Picture a phenylalanine on a β-strand, its ring available to a partner, with a proline and a few aliphatic side chains nearby and charged residues around the edge. This is our site on the target, a RusA family crossover junction endodeoxyribonuclease.

Here is the target: MSNNEISFFIPLKKVPTTTHQMKRVAIQKGKPVFYEDEKLKSVRSLFVGHLAKYAPKEKLKGAIQLHVMWLFKETKKNKSGDFKITKPDTDNLNKLLKDCMTTCKFWNDDAQVAVEHIEKRYNDIPGILITINQLGGNDDPNQA

And here is the starting design, a 78-residue minibinder: QEEFSESEMELLAEIVLLKLKLQKAVAAGAGPSVARSGAKKRAKLLKKMKKFKNSSKSFKKYIAKQLKKVQALIKKLQ

Predicted complex (target, then binder):
Amino acid sequence: MSNNEISFFIPLKKVPTTTHQMKRVAIQKGKPVFYEDEKLKSVRSLFVGHLAKYAPKEKLKGAIQLHVMWLFKETKKNKSGDFKITKPDTDNLNKLLKDCMTTCKFWNDDAQVAVEHIEKRYNDIPGILITINQLGGNDDPNQA
Amino acid sequence: QEEFSESEMELLAEIVLLKLKLQKAVAAGAGPSVARSGAKKRAKLLKKMKKFKNSSKSFKKYIAKQLKKVQALIKKLQ
Repeated sequence: MSNNEISFFIPLKKVPTTTHQMKRVAIQKGKPVFYEDEKLKSVRSLFVGHLAKYAPKEKLKGAIQLHVMWLFKETKKNKSGDFKITKPDTDNLNKLLKDCMTTCKFWNDDAQVAVEHIEKRYNDIPGILITINQLGGNDDPNQA
Repeated sequence: QEEFSESEMELLAEIVLLKLKLQKAVAAGAGPSVARSGAKKRAKLLKKMKKFKNSSKSFKKYIAKQLKKVQALIKKLQ
């Protein structure tokens, strides 16, 4: 009934606020070249490095429910459990995370995430709480 | 990232996961069966801590603090 849940916590000293919006352009030999910001590359590497050990042995099939709690370090004003109501935006955070989870082979395509719950809160230990549930064993024949 | 080793970070991650799940359970009004499950998991984590006797004082103090918070949450569920 509920034994197919995957849940884990990734502690981080600081939750990154960098998103894919940090792409840059440079002129190289008279031509424009688009490149990813070094800070964004670093964040991708960080997430992949933490996620890889939690990837299931086989890619998850069918519809997926994903719950992500982003936990930012407490401040004098903002205590554990309080909602964070400043940037970064939840959708930007989860887009990057899901890209990294796809890279780590949690699933074939993050489009399989049919139900998504995203929270931003403060906590005494910053990091990312991830909970994944397969929804009823539904295998869509269009999933490769 | 901290100066903690990969295995130290893994222990920390397991302890904090348990703490966060128990916090949710307290907020949802869960009862003694969750407390018993949490206590079993805490006991396993205490045994794992023995493998870290050579870790820094700061790491051991930090982990002990987190496990104390876990115990307080378990008591709330009993």

That phenylalanine is the target's F9, and the binder's first helix meets it with V16, L17 and L20. From the third helix, Y62 and Q66 rest against the target's I125. Each trial makes one or more replacements in the best design so far, which we'll call the template. Bear in mind that every structure and binding effect here is inferred by computation, and none has been measured.

## Trial 1: E2W/E6Y/V16Y

We begin with three aromatic replacements. The binder's E2 and E6 only graze the target's K13 and K53, respectively, while V16 sits against its F9 and I125.

With E2W/E6Y/V16Y, the binder is predicted to hold the target more loosely. No reliable pose emerges. Tyrosine may be too large for the valine's place, but we can't separate that from the loss of two negative charges.

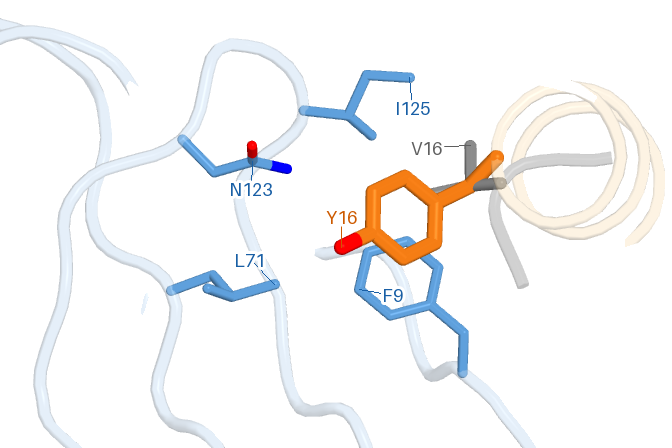
V16Y beside target F9, L71, N123 and I125, with the old side chain gray, the new one orange and the target's residues blue. The close-ups each come from a single predicted structure, whose polar contacts are dashed; the description keeps to bonds found in a majority of the models.

## Trial 2: V16I/Q66R

Now V16, against the target's F9 and I125, grows by one carbon, and Q66, also against I125, becomes arginine.

This variant's engagement with the target likely fades. The model can't place it with confidence, so crowding at position 16 and an awkward charge at 66 both remain possible causes.

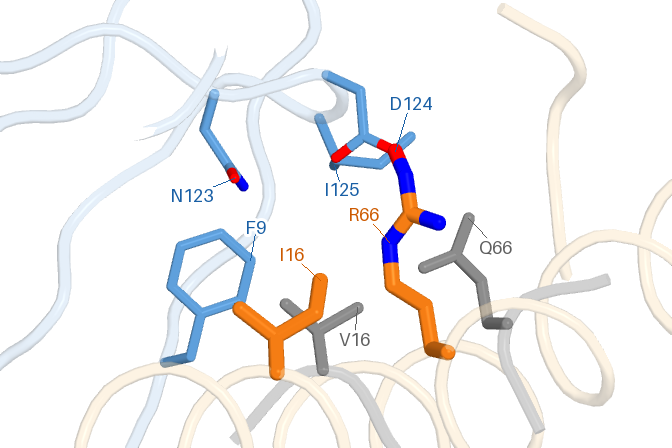
V16I/Q66R near target F9, N123, D124 and I125.

## Trial 3: L12K

The binder's L12, in the first helix, leans on the target's P11.

If we apply L12K, predicted binding goes down. There is no trustworthy pose to inspect, but this replacement comes alone. Proline offers a nonpolar ring, and a charged lysine is presumably a poorer neighbour for it than leucine.

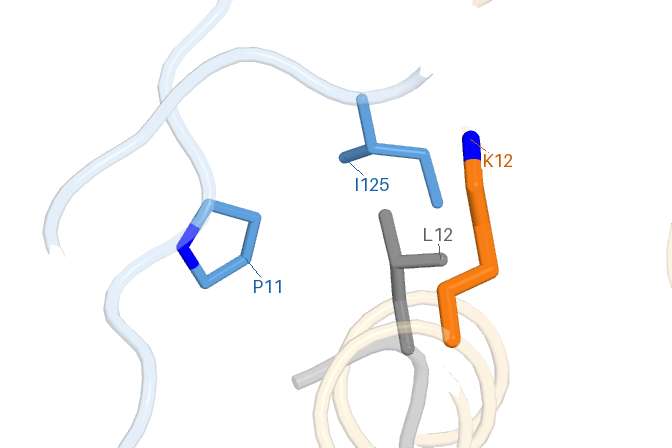
L12K with target P11 and I125.

## Trial 4: E10D/L17V

Two binder side chains each lose a carbon: E10, which lies against the target's K53, and L17, which covers its strand at S7, F8 and F9.

Under E10D/L17V, computed affinity drops. The bound arrangement is uncertain, so contacts can't tell us which replacement matters. Both new residues favor helices less than the old ones, which might unsettle the first helix.

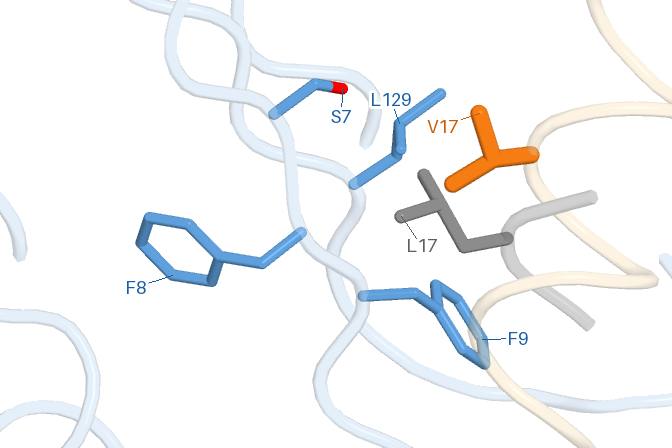
L17V by target S7, F8, F9 and L129.

## Trial 5: L17G/K24V/K69G

We return to L17, over the target's S7, F8 and F9. We also replace K24, which brushes the target's H67, M69 and L129, and K69, which forms a salt bridge with its D124.

Assessed for binding, this variant is predicted to be about as strong as the template, which we keep. G17 just skims the target's F9 and L129, V24 skims its M69, and G69 has no lasting contact. The binder's K19 and Q66 lose their contacts too, while its K21 settles against target S7 and L129. That new packing may compensate, though the contacts don't fully explain why so much loss is tolerated.

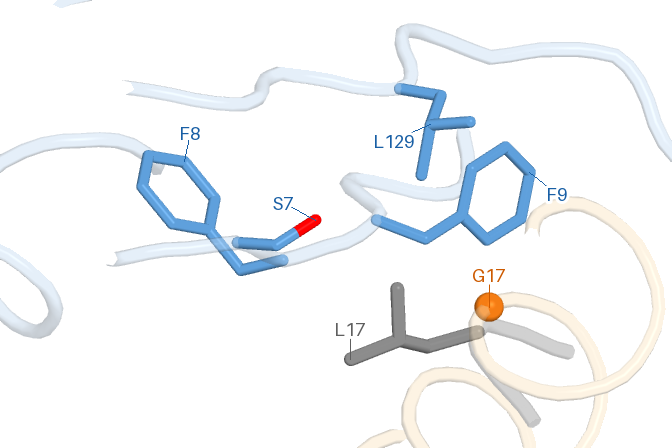
L17G with target S7, F8, F9 and L129.

## Trial 6: K19Y

The binder's K19 also makes a salt bridge to the target's D124, and here it becomes tyrosine.

As for K19Y, the binder is expected to hold on much as the template does, and the replacement is not kept. Y19 finds no steady partner, and the pose shifts. The binder's Y62 now hydrogen-bonds to D124 and its L12 reaches target I125, while L20 leaves target F9 and L71, and K21 loses its bridge to target E5. The gains and losses seem to cancel.

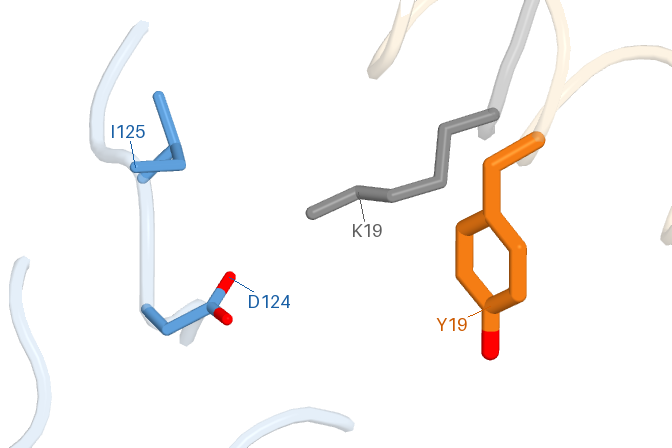
K19Y beside target D124 and I125.

## Trial 7: A13L/Y62W

Next we enlarge two binder residues: A13, which touches the target's P11, and Y62, which touches its I125.

Engagement with the target likely weakens for A13L/Y62W, and no convincing complex is modelled. Where an alanine already reaches the target, leucine may lack room, although the tryptophan could also be responsible.

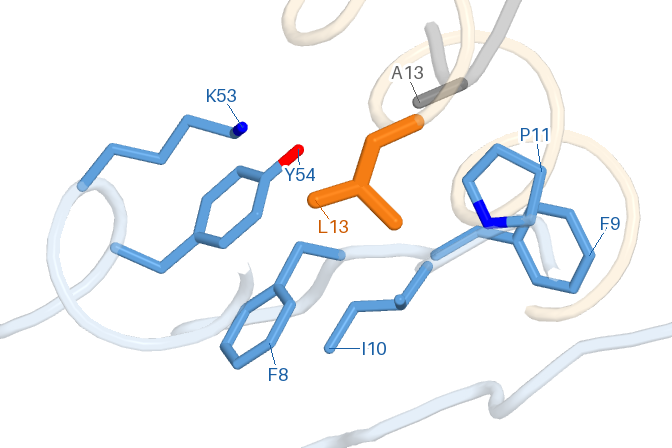
A13L, laid onto the earlier design's pose, among target F8, F9, P11, K53 and Y54.

## Trial 8: E3N/K21L/K24R

The binder's E3 sits in a loop without a steady partner. K21 forms a salt bridge with the target's E5, and K24 lightly touches its H67, M69 and L129.

If we make these three replacements, predicted binding rises sharply, and this becomes the template. N3 brushes the target's K13, L21 rests on its S7, and R24 hydrogen-bonds to its T131. The binder's Q66 also gains a hydrogen bond to target D124. Leucine may cover the strand better than a flexible lysine, and arginine offers long reach with several hydrogen-bond donors, but we can't credit any one replacement.

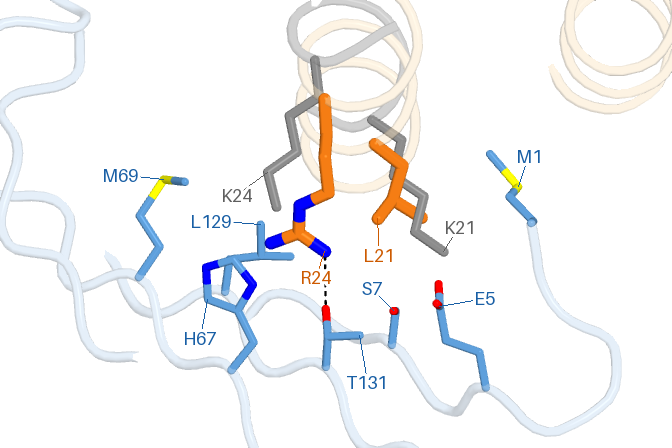
K21L/K24R near target E5, S7, H67, M69, L129 and T131.

## Trial 9: K19R/Y62T/Q66W

These binder positions all face one target loop. K19 pairs with D124, Y62 lies against I125, and Q66 contacts both.

Under K19R/Y62T/Q66W, modelled affinity falls steeply. R19 keeps the salt bridge, but T62 loses touch with the target, and W66 meets I125 without the hydrogen bond to D124. The losses on the third helix are the likelier cause.

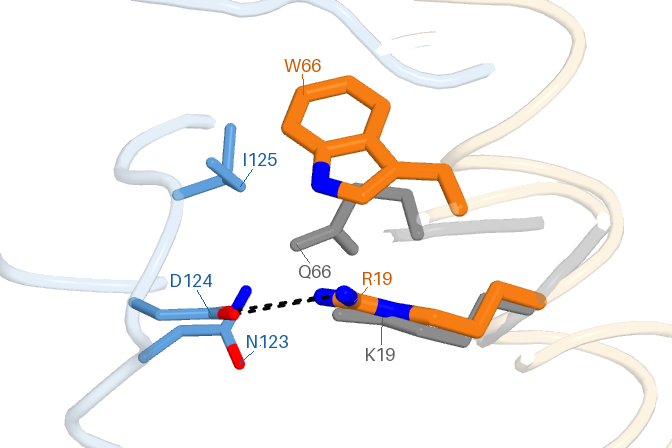
K19R/Q66W at target N123, D124 and I125.

## Trial 10: L20A

The binder's L20 nestles among the target's F9, L71 and L129. Alanine trims it to a methyl group.

When we assess L20A, it is predicted to bind far less strongly than the template. Its pose is unresolved, but the natural inference is that leucine fills a hydrophobic hollow that alanine leaves empty.

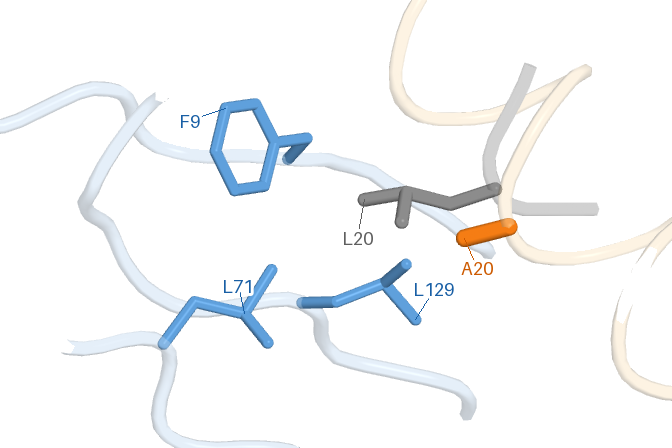
L20A against target F9, L71 and L129.

## Trial 11: A13I/L21R/R24L

Along the binder's first helix, A13 touches the target's P11, L21 covers its S7, and R24 hydrogen-bonds to its T131.

With A13I/L21R/R24L, the predicted grip is much looser, and the model settles on no dependable placement. A leucine side chain can't make the bond to T131, isoleucine may crowd P11, and arginine brings charge back to position 21. Any of these could contribute.

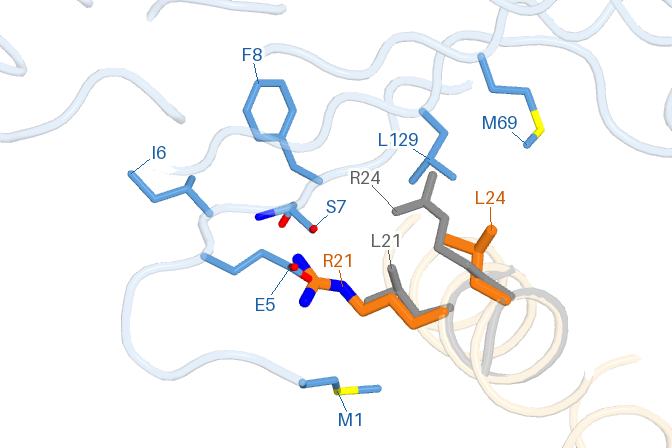
L21R/R24L, laid onto the earlier design's pose, near target E5, S7, M69 and L129.

## Trial 12: L12P/L21D/Q66H

In the current template, L12 lies against the target's I125, L21 against its S7, and Q66 contacts its D124 and I125.

This variant's engagement likely fades a great deal. Without a credible pose, we have only chemistry to go on: proline tends to break a helix, and aspartate at 21 might be repelled by the target's E5. The histidine's share is unknown.

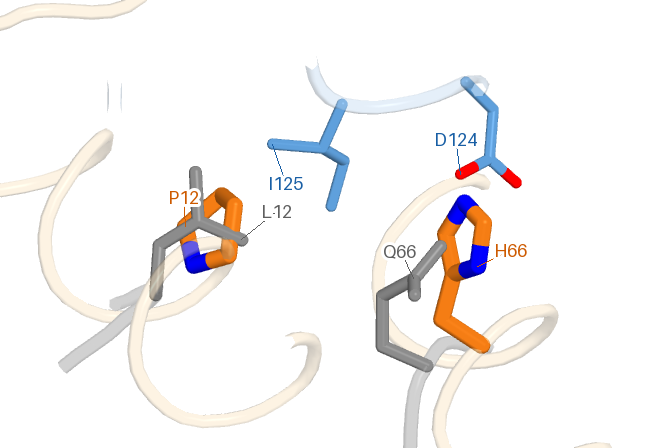
L12P/Q66H with target D124 and I125.

## Trial 13: N3A/L12A/R24K

Here we shorten N3, which grazes the target's K13, along with L12, against its I125, and R24, bonded to its T131.

If N3A/L12A/R24K is applied, binding is expected to go down. A3 loses contact, yet A12 still reaches I125 and K24 still bonds to T131. The binder's A13 gains contact with target F9, and K19 a hydrogen bond to target N123, but L20 comes away from target F9 and L71. That loss may be the costly one, which would agree with L20A.

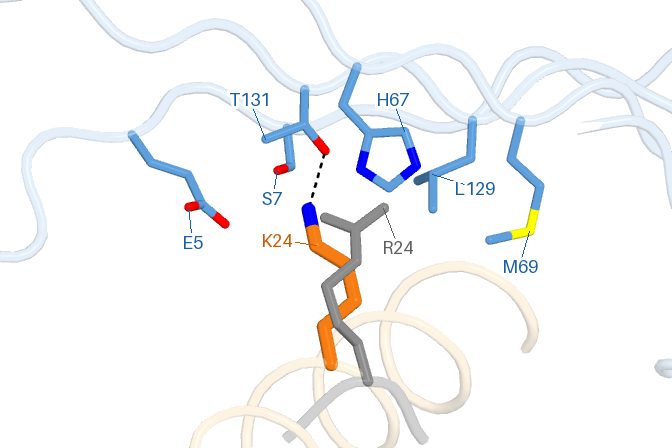
R24K near target H67, M69, L129 and T131.

## Trial 14: E10D/L67M

In this template, E10 forms a salt bridge with the target's K53. L67, in the binder's third helix, has no regular contact with the target.

Under E10D/L67M, predicted affinity goes up, and we carry both forward. D10 keeps the bridge and M67 stays off the interface, so the contacts don't explain the gain. Aspartate is evidently acceptable here, which casts suspicion on L17V in trial 4, though that was a different template.

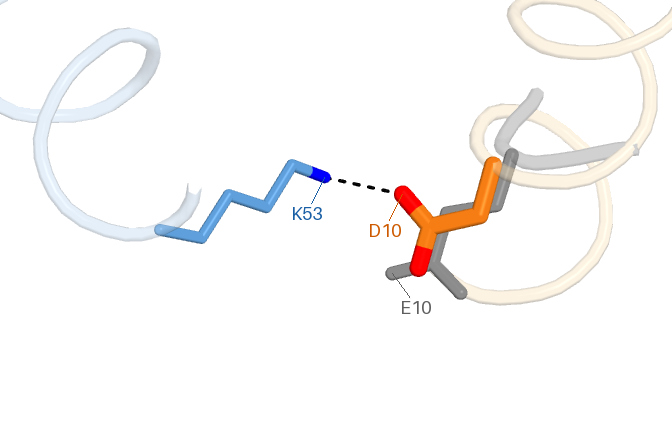
E10D opposite target K53.

## Trial 15: A13F

Now the binder's A13, against the target's P11, is replaced on its own.

Put to the same assessment, A13F is computed to bind much less strongly than the template. The ring touches target F9 and P11, and the binder's L21 and R24 gain contact with target L129 and H67, respectively. But M9 leaves P11, D10 loses its bridge to target K53, and Q66 slips off target I125. The bulk probably wedges the binder out of position, as it may have in the variants with leucine and isoleucine here.

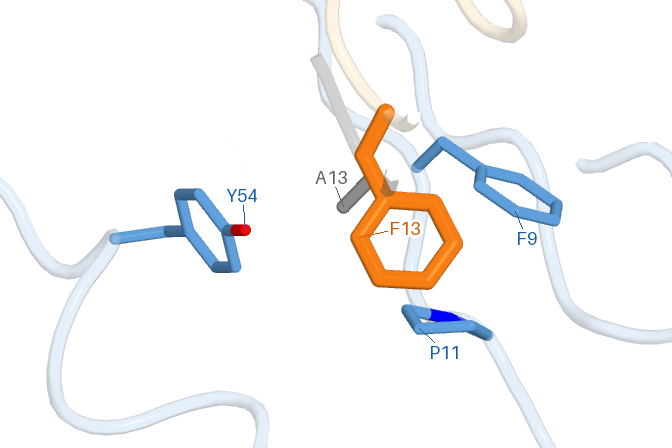
A13F beside target F9, P11 and Y54.

## Trial 16: L73A

The binder's L73 lies in the third helix and makes no sustained contact with the target.

With L73A, the binder is predicted to hold the target more tightly, and this becomes the template. A73 has no steady contact either, so the interface offers no explanation. Perhaps the binder's own helices settle together differently.

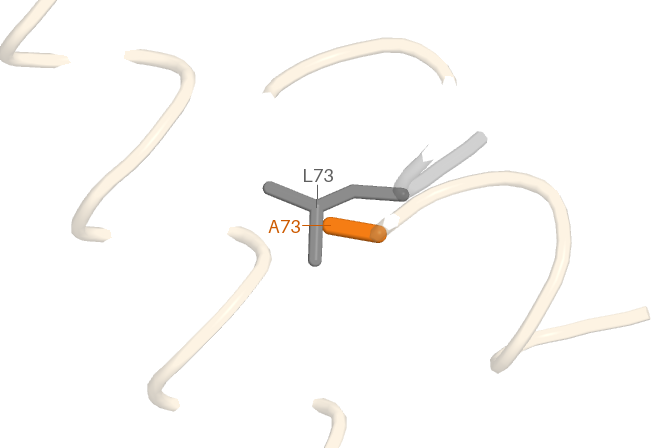
L73A, with no target residue close enough to be drawn.

## What this target wants

The best design overall carries E3N/E10D/K21L/K24R/L67M/L73A. It has a confidently modelled interface and is predicted to bind far better than the start.

Here is its sequence: QENFSESEMDLLAEIVLLKLLLQRAVAAGAGPSVARSGAKKRAKLLKKMKKFKNSSKSFKKYIAKQMKKVQAAIKKLQ

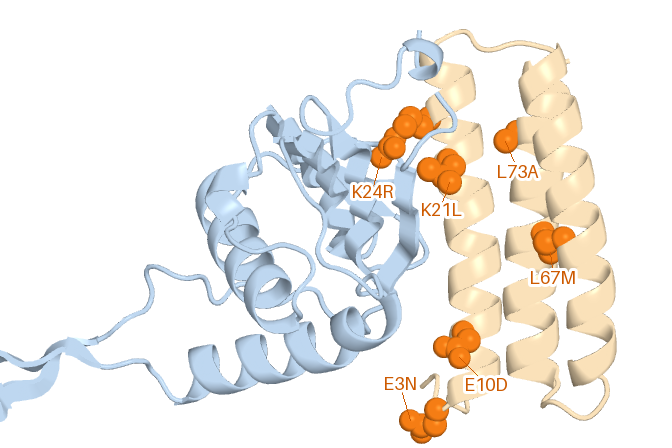
The final complex, with the target pale blue, the binder pale orange and the side chains that differ from the start as orange spheres.

So what should you take away? The predictions favor a helix that lays a closely fitted hydrophobic face across the target's strands. The clearest preferences are leucine at binder position 20, against target F9, L71 and L129, and a small alanine at 13, against target P11. The binder's M9, V16 and L17 extend that face, although glycine at 17 is tolerated in one combination.

Around this core, the favored design has leucine at 21 over target S7, arginine at 24 bonded to target T131, and asparagine at 3 bonded to target K13, a trio whose benefit we see only as a group. An acidic residue at 10 pairs with target K53. At the target's D124 and I125, the predictions favor an aromatic Y62 and a hydrogen-bonding Q66, while the salt bridges from K19 and K69 appear more negotiable.

They argue against bulk at binder position 13, trimming 20 and lysine at 12, and, less certainly, against enlarging 16 or putting proline in the first helix. They also suggest looking beyond the contact surface, since alanine at 73 improves computed binding with no steady hold on the target.